Nanobody swaps against a Geobacter DUF3244 domain-containing protein

The target is a DUF3244 domain-containing protein from Geobacter.

Target sequence: MNTWIKWLPVFLLTIGLATGQAAMAATAWVSVPSTPDISGKVTITGGNLATGSQVTVQIVDPNGTATRQVETADNSGAIRVEFLPGMPGGYLVTVIDQGGNEIGKGSFGYSK

Starting nanobody, numbered sequentially along the chain: EVQLVESGGGLVQAGGSLRLSCVASGIGASLKRMAWYRQPPGNERDWVATISEDFTVYADSVKGRFTVSRDNAKNTLYLQMNSLEPEDTATYYCWDVGRKIWGQGTLVTVSS

In silico complex, binder last:
């Protein structure tokens, strides 16, 4: 949700900082390794999320098929998703907040 | 319907360079998410590289030697292959991920 709140002057005195702080708080990050590790896994991480908030991790496989997985940020504001790619090719990762906004994205390649 | 046609294959000596093209034609042709694959003689088709609007990823065996690019005005995908080795000998195919269509392939032979 990228809606900016424009309210009456009295309301703005009480909410204006919250609107700006909410937009500035969208400094969450996502990290996607470019290749699987030695065990064949890709570990997708993210941080600076609100504790307990949910995000959707979308992975598009080499055939264009999307899978989606909901993850909940832990007490440190972090997420961690392990993915085992099944087919060789390029994968696209997008992490989306509850409002439908992209938090981050990345890609990895898997070669047999 | 959209069709993909590869070209630019041929015989090249080891250490040489070659540039392949893949032209998308037909009503509604456009390039979005595209990939290069190759099939060495007597072997399975291997992933080479994937390009999307935001990302390009390469198989480990070609990183630093191959570069994927595209010219959207010409609906053409390119594969620049440098420092070619005999192991790069294969029929090269382009793949349209969204439409799930292959080109017919172009043969690259790298001699020692």
């Amino acid at each position: 949700m990228n809606t900016w709140i424009k309210w009456l002057p009295v309301f703005l005195l009480t909410i204006g900082l919250a609107t700006g702080q909410a937009a500035m708080a969208a400094t969450a990050w996502v990290s996607v390794p470019s290749t699987p590790d030695i065990s064949g896994k890709v570990t997708i991480t993210g941080g600076n999320l609100a504790t307990g908030s949910q995000v959707t991790v979308q992975i598009v496989d080499p055939n264009g098929t999307a899978t989606r997985q909901v993850e909940t940020a832990d007490n440190s504001g972090a997420i961690r998703v392990e993915f085992l790619p099944g087919m060789p090719g390029g994968y696209l990762v997008t992490v989306i907040d509850q409002g439908g906004n992209e938090i981050g994205k990345g890609s990895f390649g898997y070669s047999k | 319907e959209v069709q993909l046609v590869e070209s630019g294959g041929g015989l090249v000596q080891a250490g040489g360079s070659l540039r392949l093209s893949c032209v998308a034609s037909g009503i509604g042709a456009s390039l979005k998410r595209m990939a290069w694959y190759r099939q060495p003689p007597g072997n399975e088709r291997d992933w080479v590289a994937t390009i999307s609007e935001d990302f390009t990823v390469y198989a480990d065996s070609v990183k630093g030697r191959f570069t994927v690019s595209r010219d959207n005005a010409k609906n053409t995908l390119y594969l620049q292959m440098n420092s070619l080795e005999p192991e790069d000998t294969a029929t090269y195919y382009c793949w349209d991920v969204g439409r799930k269509i292959w080109g017919q392939g172009t043969l690259v032979t790298v001699s020692s």

Every structure and outcome below is a computer prediction, and none comes from an experiment.

Mutant 1. Ala59→Glu replaces a CDR2 residue that just grazes Ser111, in a target loop. The swap is predicted to be harmless. Glu59 likewise only brushes Ser111, so the new charge seems to find no use at this edge, and small contact shifts elsewhere have no net effect. The starting design remains the template, the best design so far and the basis for the next mutant.

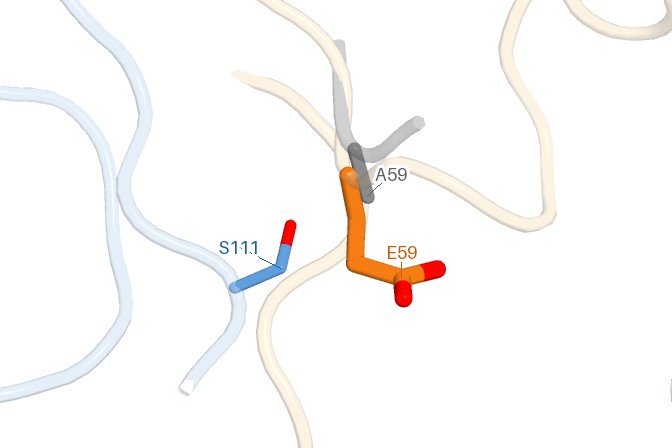
Ala59→Glu beside target Ser111, with the old side chain gray, the new one orange and the target blue. Each close-up shows one of several predicted models, with close polar atoms joined by dashes; only those that persist from model to model count as bonds in the text.

Mutant 2. Val97→Ile enlarges a CDR3 side chain that rests against target Asn63. Computed binding goes up, and this mutant becomes the template. Ile97 lies only loosely along the target's Pro62, Asn63 and Gly64, while binder Arg33 loses a hydrogen bond to the backbone of target Gly90. The contacts do not explain the gain.

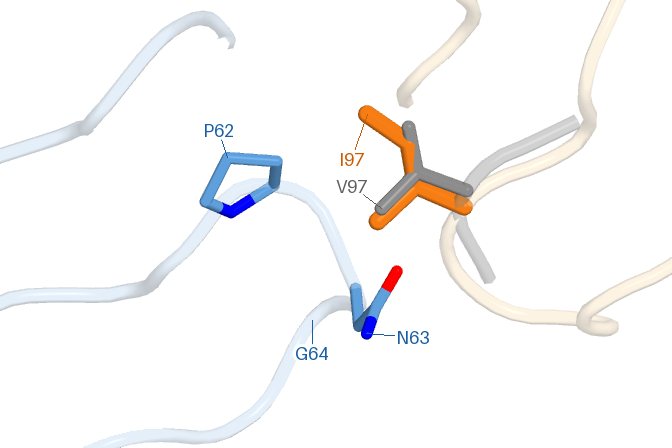
Val97→Ile with target Pro62, Asn63 and Gly64.

Mutant 3. Ser52→Thr adds a methyl group to a CDR2 residue lying against Leu92, on a target strand. The calculation disfavors it. Thr52 still meets Leu92, so no lost contact accounts for the result; a branched side chain may simply fit this spot less well.

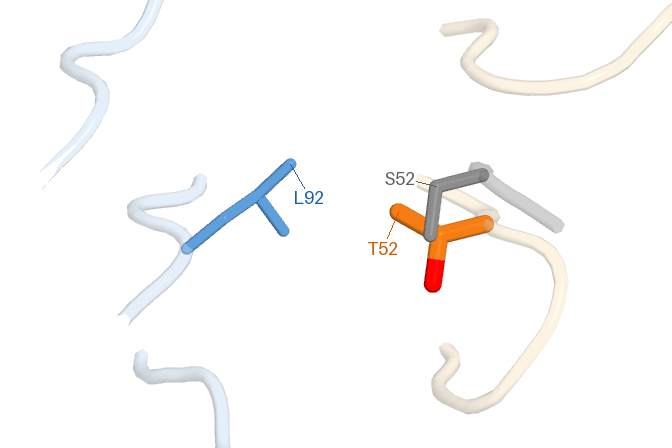
Ser52→Thr with target Leu92.

Mutant 4. Arg33→Asn in CDR1 comes with Phe55→Trp in CDR2. The arginine leans on target Leu92, and the phenylalanine covers the target strand at Lys105, Gly106 and Ser107. Computed binding falls sharply. Both new residues keep those partners, and binder Glu53 even gains a salt bridge to target Lys105. A polar amide may suit the leucine poorly, or the indole may be too bulky, but the pair cannot be separated.

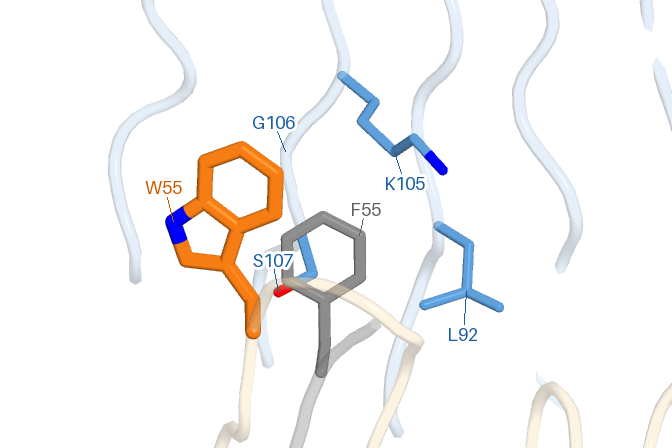
Phe55→Trp with target Leu92, Lys105, Gly106 and Ser107.

Mutant 5. Ile97→Glu and Lys100→Tyr alter two CDR3 residues in light contact with the target, the first at Pro62 to Gly64 and the second at Asn63 and Thr65. Together they are computed to be highly unfavorable. The mutant has no reliable binding pose from which to read contacts. Placing an acid near target Asp61 while removing a positive charge is one possible cause.

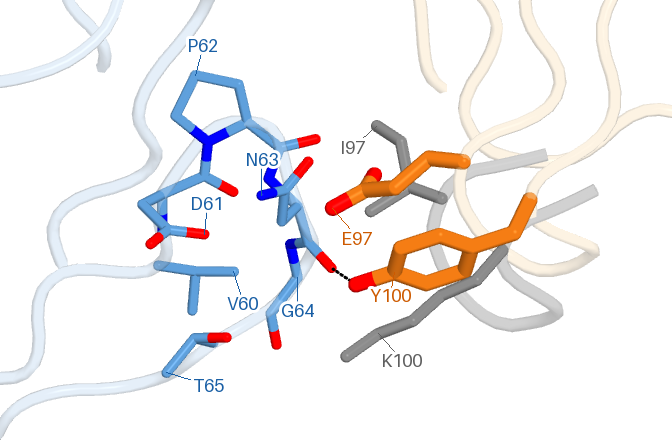
Ile97→Glu and Lys100→Tyr with target Val60 through Thr65.

Mutant 6. Ile97→Leu and Lys100→Phe make both residues beside the target's Asn63 turn hydrophobic. The pair is predicted to weaken binding greatly, and again the binder cannot be placed with confidence. Mutants 5 and 6 both trade Lys100 for an aromatic ring, which suggests that the lysine matters, although neither tests it alone.

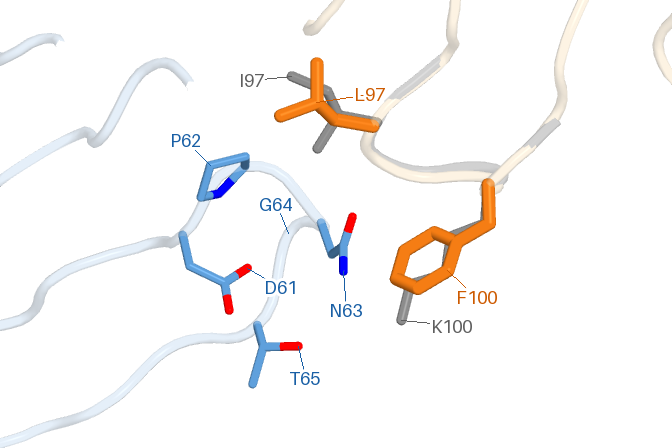
Ile97→Leu and Lys100→Phe with target Asp61 through Thr65, the mutant laid onto the template's pose.

Mutant 7. Ile97→Gln puts a neutral amide where the isoleucine skims target Pro62, Asn63 and Gly64. Computed binding hardly moves, and the template keeps Ile97. Gln97 sits more closely against all three and hydrogen-bonds to the backbone of target Asp61. The new bond may only repay the cost of taking a polar group out of water.

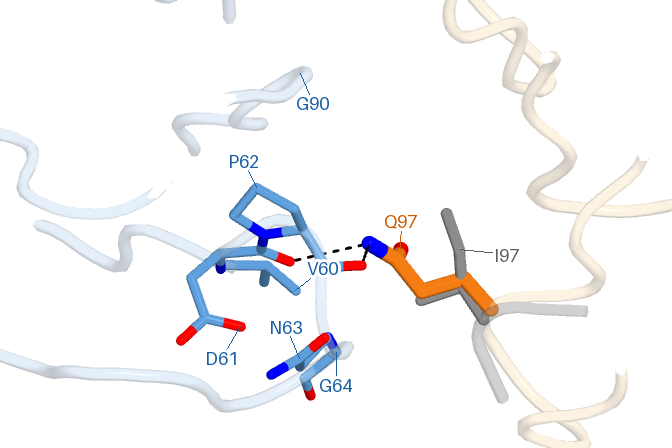
Ile97→Gln with target Val60 through Gly64 and Gly90.

Mutant 8. Phe55→Leu removes the ring over target Lys105 to Ser107, and Ile97→Arg lengthens the residue beside target Pro62 to Gly64. The calculation strongly disfavors the combination. Leu55 keeps the strand contacts and adds target Leu92, and Arg97 presses against the turn, but binder Arg33 loses its contact with Leu92. The long, charged Arg97 may be disturbing the neighboring fit, though either swap could be responsible.

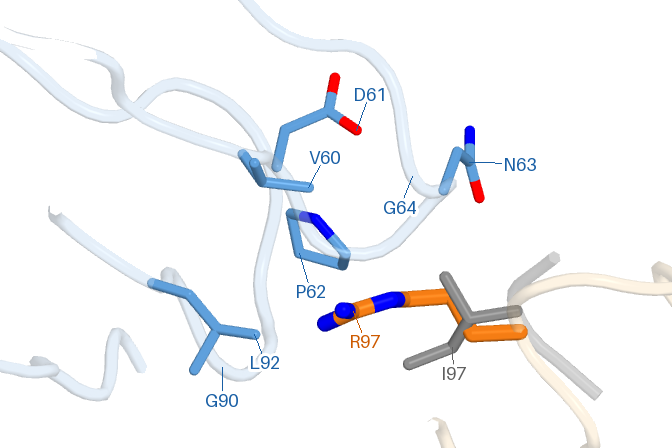
Ile97→Arg with target Val60 through Gly64, Gly90 and Leu92.

Mutant 9. Phe55→Ile accompanies Ile97→Arg, replacing the same contacts with the target's Lys105 strand and Asn63 turn. Computed binding goes far down. No dependable pose emerges this time. The shared arginine is a suspect, and branching next to the backbone at position 55 may add to the trouble.

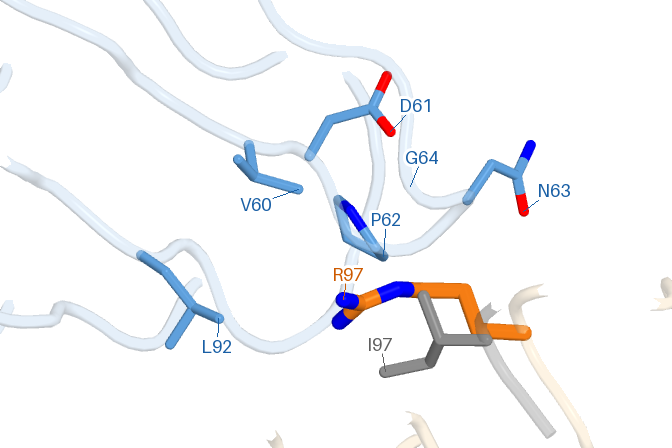
Ile97→Arg with target Val60 through Gly64 and Leu92.

Mutant 10. Val57→Tyr introduces a large ring at a CDR2 position that lightly touches the target strand at Ser107, Phe108 and Gly109. This is predicted to be very harmful. The binder adopts a different pose, with Tyr57 against target Gly90, Tyr91 and Leu92 and hydrogen-bonded to the Gly90 backbone. The original arrangement probably has no room for the ring, and the new contacts do not make up for leaving it.

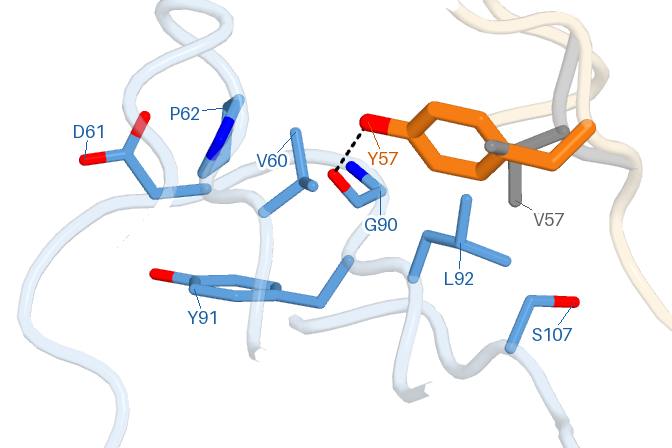
Val57→Tyr with target residues including Gly90, Tyr91, Leu92 and Ser107, the template laid onto the new pose.

Mutant 11. Phe55→Asn and Trp95→Gln turn two aromatics into amides. Phe55 covers target Lys105 to Ser107, and Trp95 in CDR3 hydrogen-bonds to the backbone of target Pro62. The pair is computed to be unfavorable. Asn55 bonds to Ser107 but gives up the packing, and Gln95 merely brushes Pro62. A new salt bridge from binder Glu53 to target Lys105 apparently cannot offset these losses.

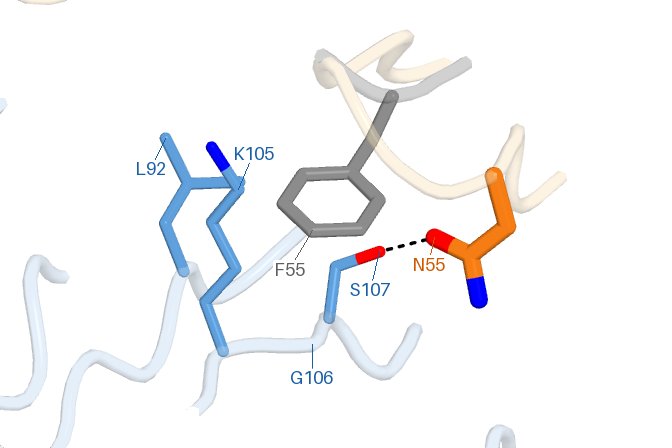
Phe55→Asn with target Leu92, Lys105, Gly106 and Ser107.

Mutant 12. Arg33→Ile and Phe55→Leu place aliphatic side chains where the template meets target Leu92 and Lys105 to Ser107, respectively. They are predicted to strengthen binding, and both enter the template. Ile33 and Leu55 each pack against Leu92, with Leu55 also reaching Lys105 and Gly106. Binder Thr56 gains a backbone hydrogen bond to target Ser107, Val57 settles against that serine, and framework Glu44 forms a salt bridge with target Lys112, while binder Trp47 loses target Tyr110. A snugger hydrophobic cluster is the likely benefit. Neither swap earns sole credit, and Leu55 also appeared in the disfavored mutant 8.

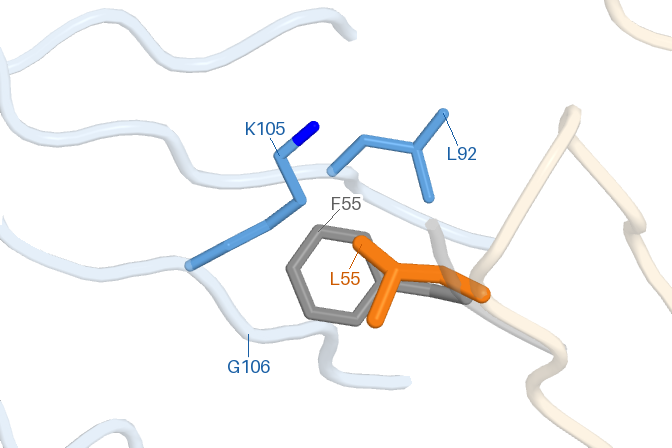
Phe55→Leu with target Leu92, Lys105 and Gly106, the previous template laid onto the new pose.

Mutant 13. Thr56→Ile changes the CDR2 residue whose backbone bonds to target Ser107, and Ile97→Arg changes one that now rests on target Asn63. Computed binding goes down. Ile56 loses the hydrogen bond, and although Arg97 spreads over target Pro62 to Gly64, binder Lys100 loses its own bond to the Asn63 backbone. Either loss could contribute. Arg97 has now been disfavored with three different partner swaps, which casts suspicion on it without isolating it.

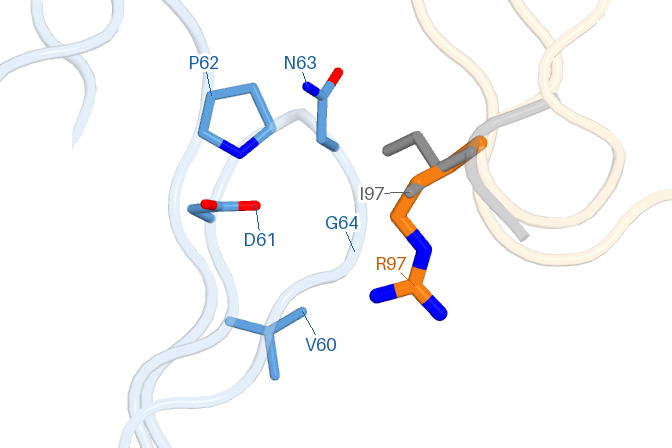
Ile97→Arg with target Val60 through Gly64.

Mutant 14. Ile97→Val trims the side chain against target Asn63 back to the starting residue. The swap is favored by the calculation and joins the template. Val97 makes only glancing contact with target Asp61 to Gly64, which does not explain the gain. Since mutant 2 favored the reverse swap, the preferred size here may depend on the residues at binder positions 33 and 55.

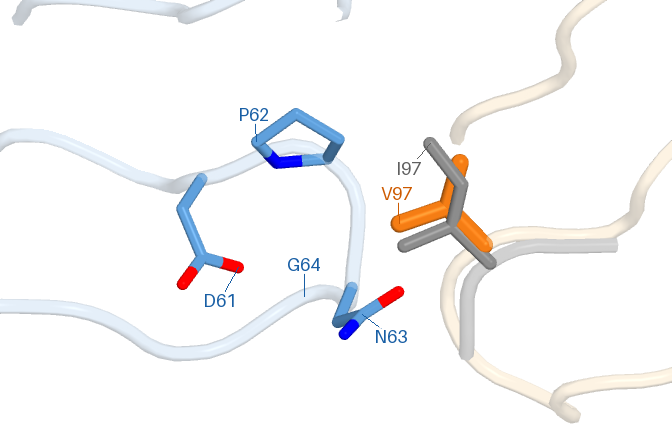
Ile97→Val with target Asp61 through Gly64.

Mutant 15. Leu55→Val shortens the side chain spanning target Leu92, Lys105 and Gly106, and Thr56→Ile replaces the residue bonded to target Ser107. The calculation shows a large drop in binding. Val55 packs only against Ser107, and Ile56 has no stable contact with the target. Valine seems too short to reach Leu92. As in mutant 13, the backbone bond disappears with Ile56, hinting that the threonine helps position the main chain.

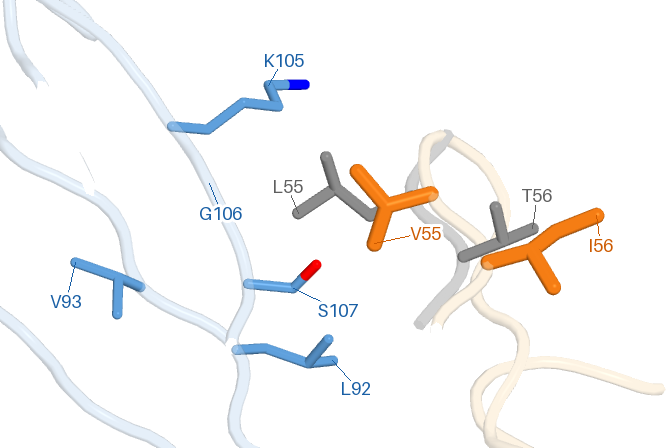
Leu55→Val and Thr56→Ile with target Leu92, Val93 and Lys105 through Ser107.

Mutant 16. Val97→Asn offers a small amide where valine grazes target Asp61 to Gly64. The predicted effect is neutral, so Val97 stays. Asn97 hydrogen-bonds to the backbones of target Asp61 and Gly64, and binder Trp95 gains contact with target Asn63, but binder Lys100 loses its bond there. The gains and the loss appear to cancel.

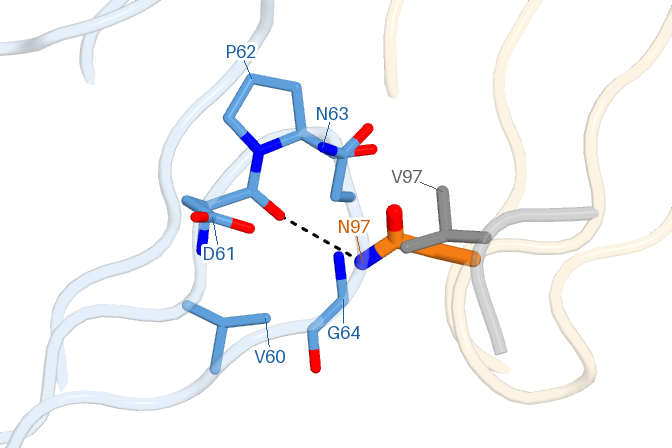
Val97→Asn with target Val60 through Gly64.

Mutant 17. Val57→Tyr enlarges a residue packed against target Ser107 and Phe108, while Trp95→Phe removes the indole that bonds to the backbone of target Pro62. This pair is predicted to be severely harmful, and it yields no trustworthy pose. Tyr57 alone was costly in mutant 10 and may be enough here. Phenylalanine also lacks a side-chain hydrogen-bond donor, but its share is unknown.

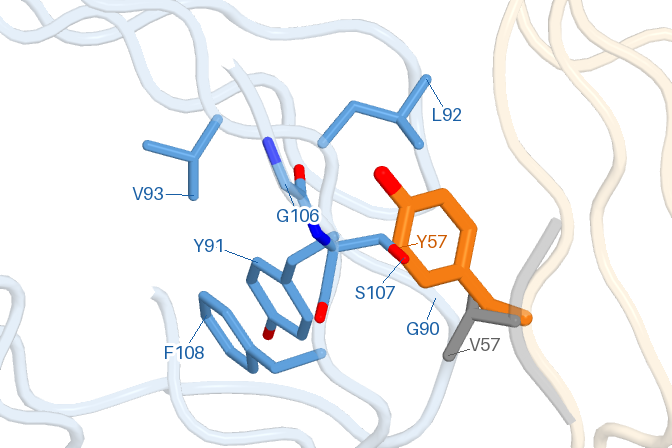
Val57→Tyr with target Gly90 through Val93 and Gly106 through Phe108, the mutant laid onto the template's pose.

Mutant 18. Thr50→Ala and Asp54→Tyr both lie in CDR2, where the threonine brushes target Gly90 and the aspartate forms a salt bridge with target Lys105. Computed binding drops steeply, and the binder's placement becomes uncertain. Losing the charge pair is the more obvious explanation, although a role for Thr50 cannot be excluded.

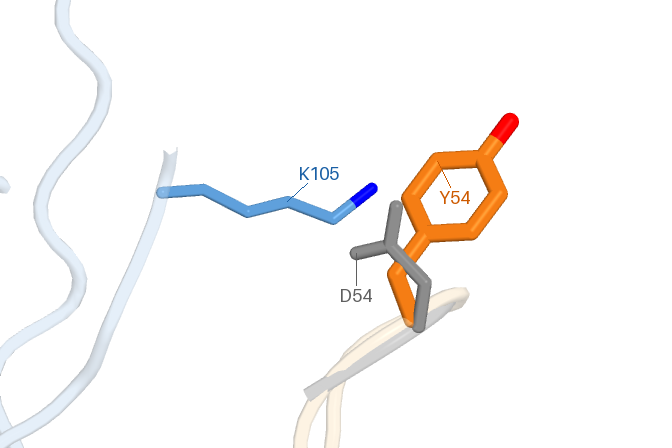
Asp54→Tyr with target Lys105.

Mutant 19. Ala59→Glu is tried on the current template, where the alanine still grazes target Ser111. Computed binding is essentially unchanged, and the swap is not kept. Glu59 makes the same faint contact as in mutant 1, consistent with a peripheral position.

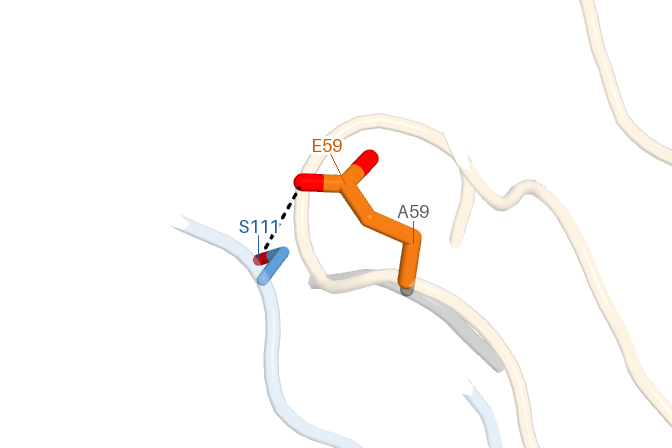
Ala59→Glu with target Ser111.

The best design overall is mutant 14, with a confidently modelled interface and far better predicted binding than the start. Because position 97 returns to valine, it differs from the starting nanobody only by Arg33→Ile and Phe55→Leu.

Final sequence: EVQLVESGGGLVQAGGSLRLSCVASGIGASLKIMAWYRQPPGNERDWVATISEDLTVYADSVKGRFTVSRDNAKNTLYLQMNSLEPEDTATYYCWDVGRKIWGQGTLVTVSS

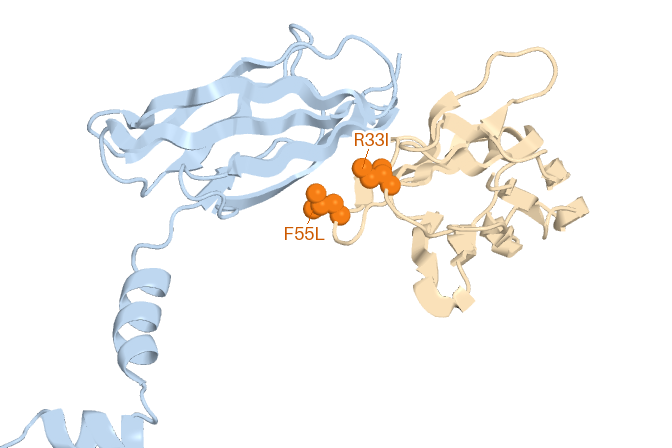
The final complex, with the target pale blue, the binder pale orange and the side chains that differ from the start as orange spheres.

The predictions favor a binder that covers target Leu92 with medium-sized aliphatic side chains, here Ile33 and Leu55 together, and follows the target strand from Lys105 to Gly109. Along that strand, they favor an acid at binder position 54 facing Lys105, Thr56 with its backbone bond to Ser107, and a compact Val57 against Ser107 and Phe108. In the framework, Trp47 lies over target Gly89, Gly90 and Gly109, and Glu44 pairs with target Lys112, though neither is tested by a swap.

At the target's Pro62–Asn63 turn, the favored design supplies backbone hydrogen bonds from Trp95 and Lys100. Binder position 97 accepts valine, isoleucine or a neutral amide, with no predicted reward for extra hydrogen bonds, and position 59 tolerates alanine or glutamate.

The clearest things to avoid are Tyr57 and, less severely, Thr52, each disfavored on its own. Evidence from paired swaps also argues against Arg97, Ile56, aromatics at position 100, replacing Asp54 or Trp95, and tryptophan, asparagine or β-branched residues at position 55.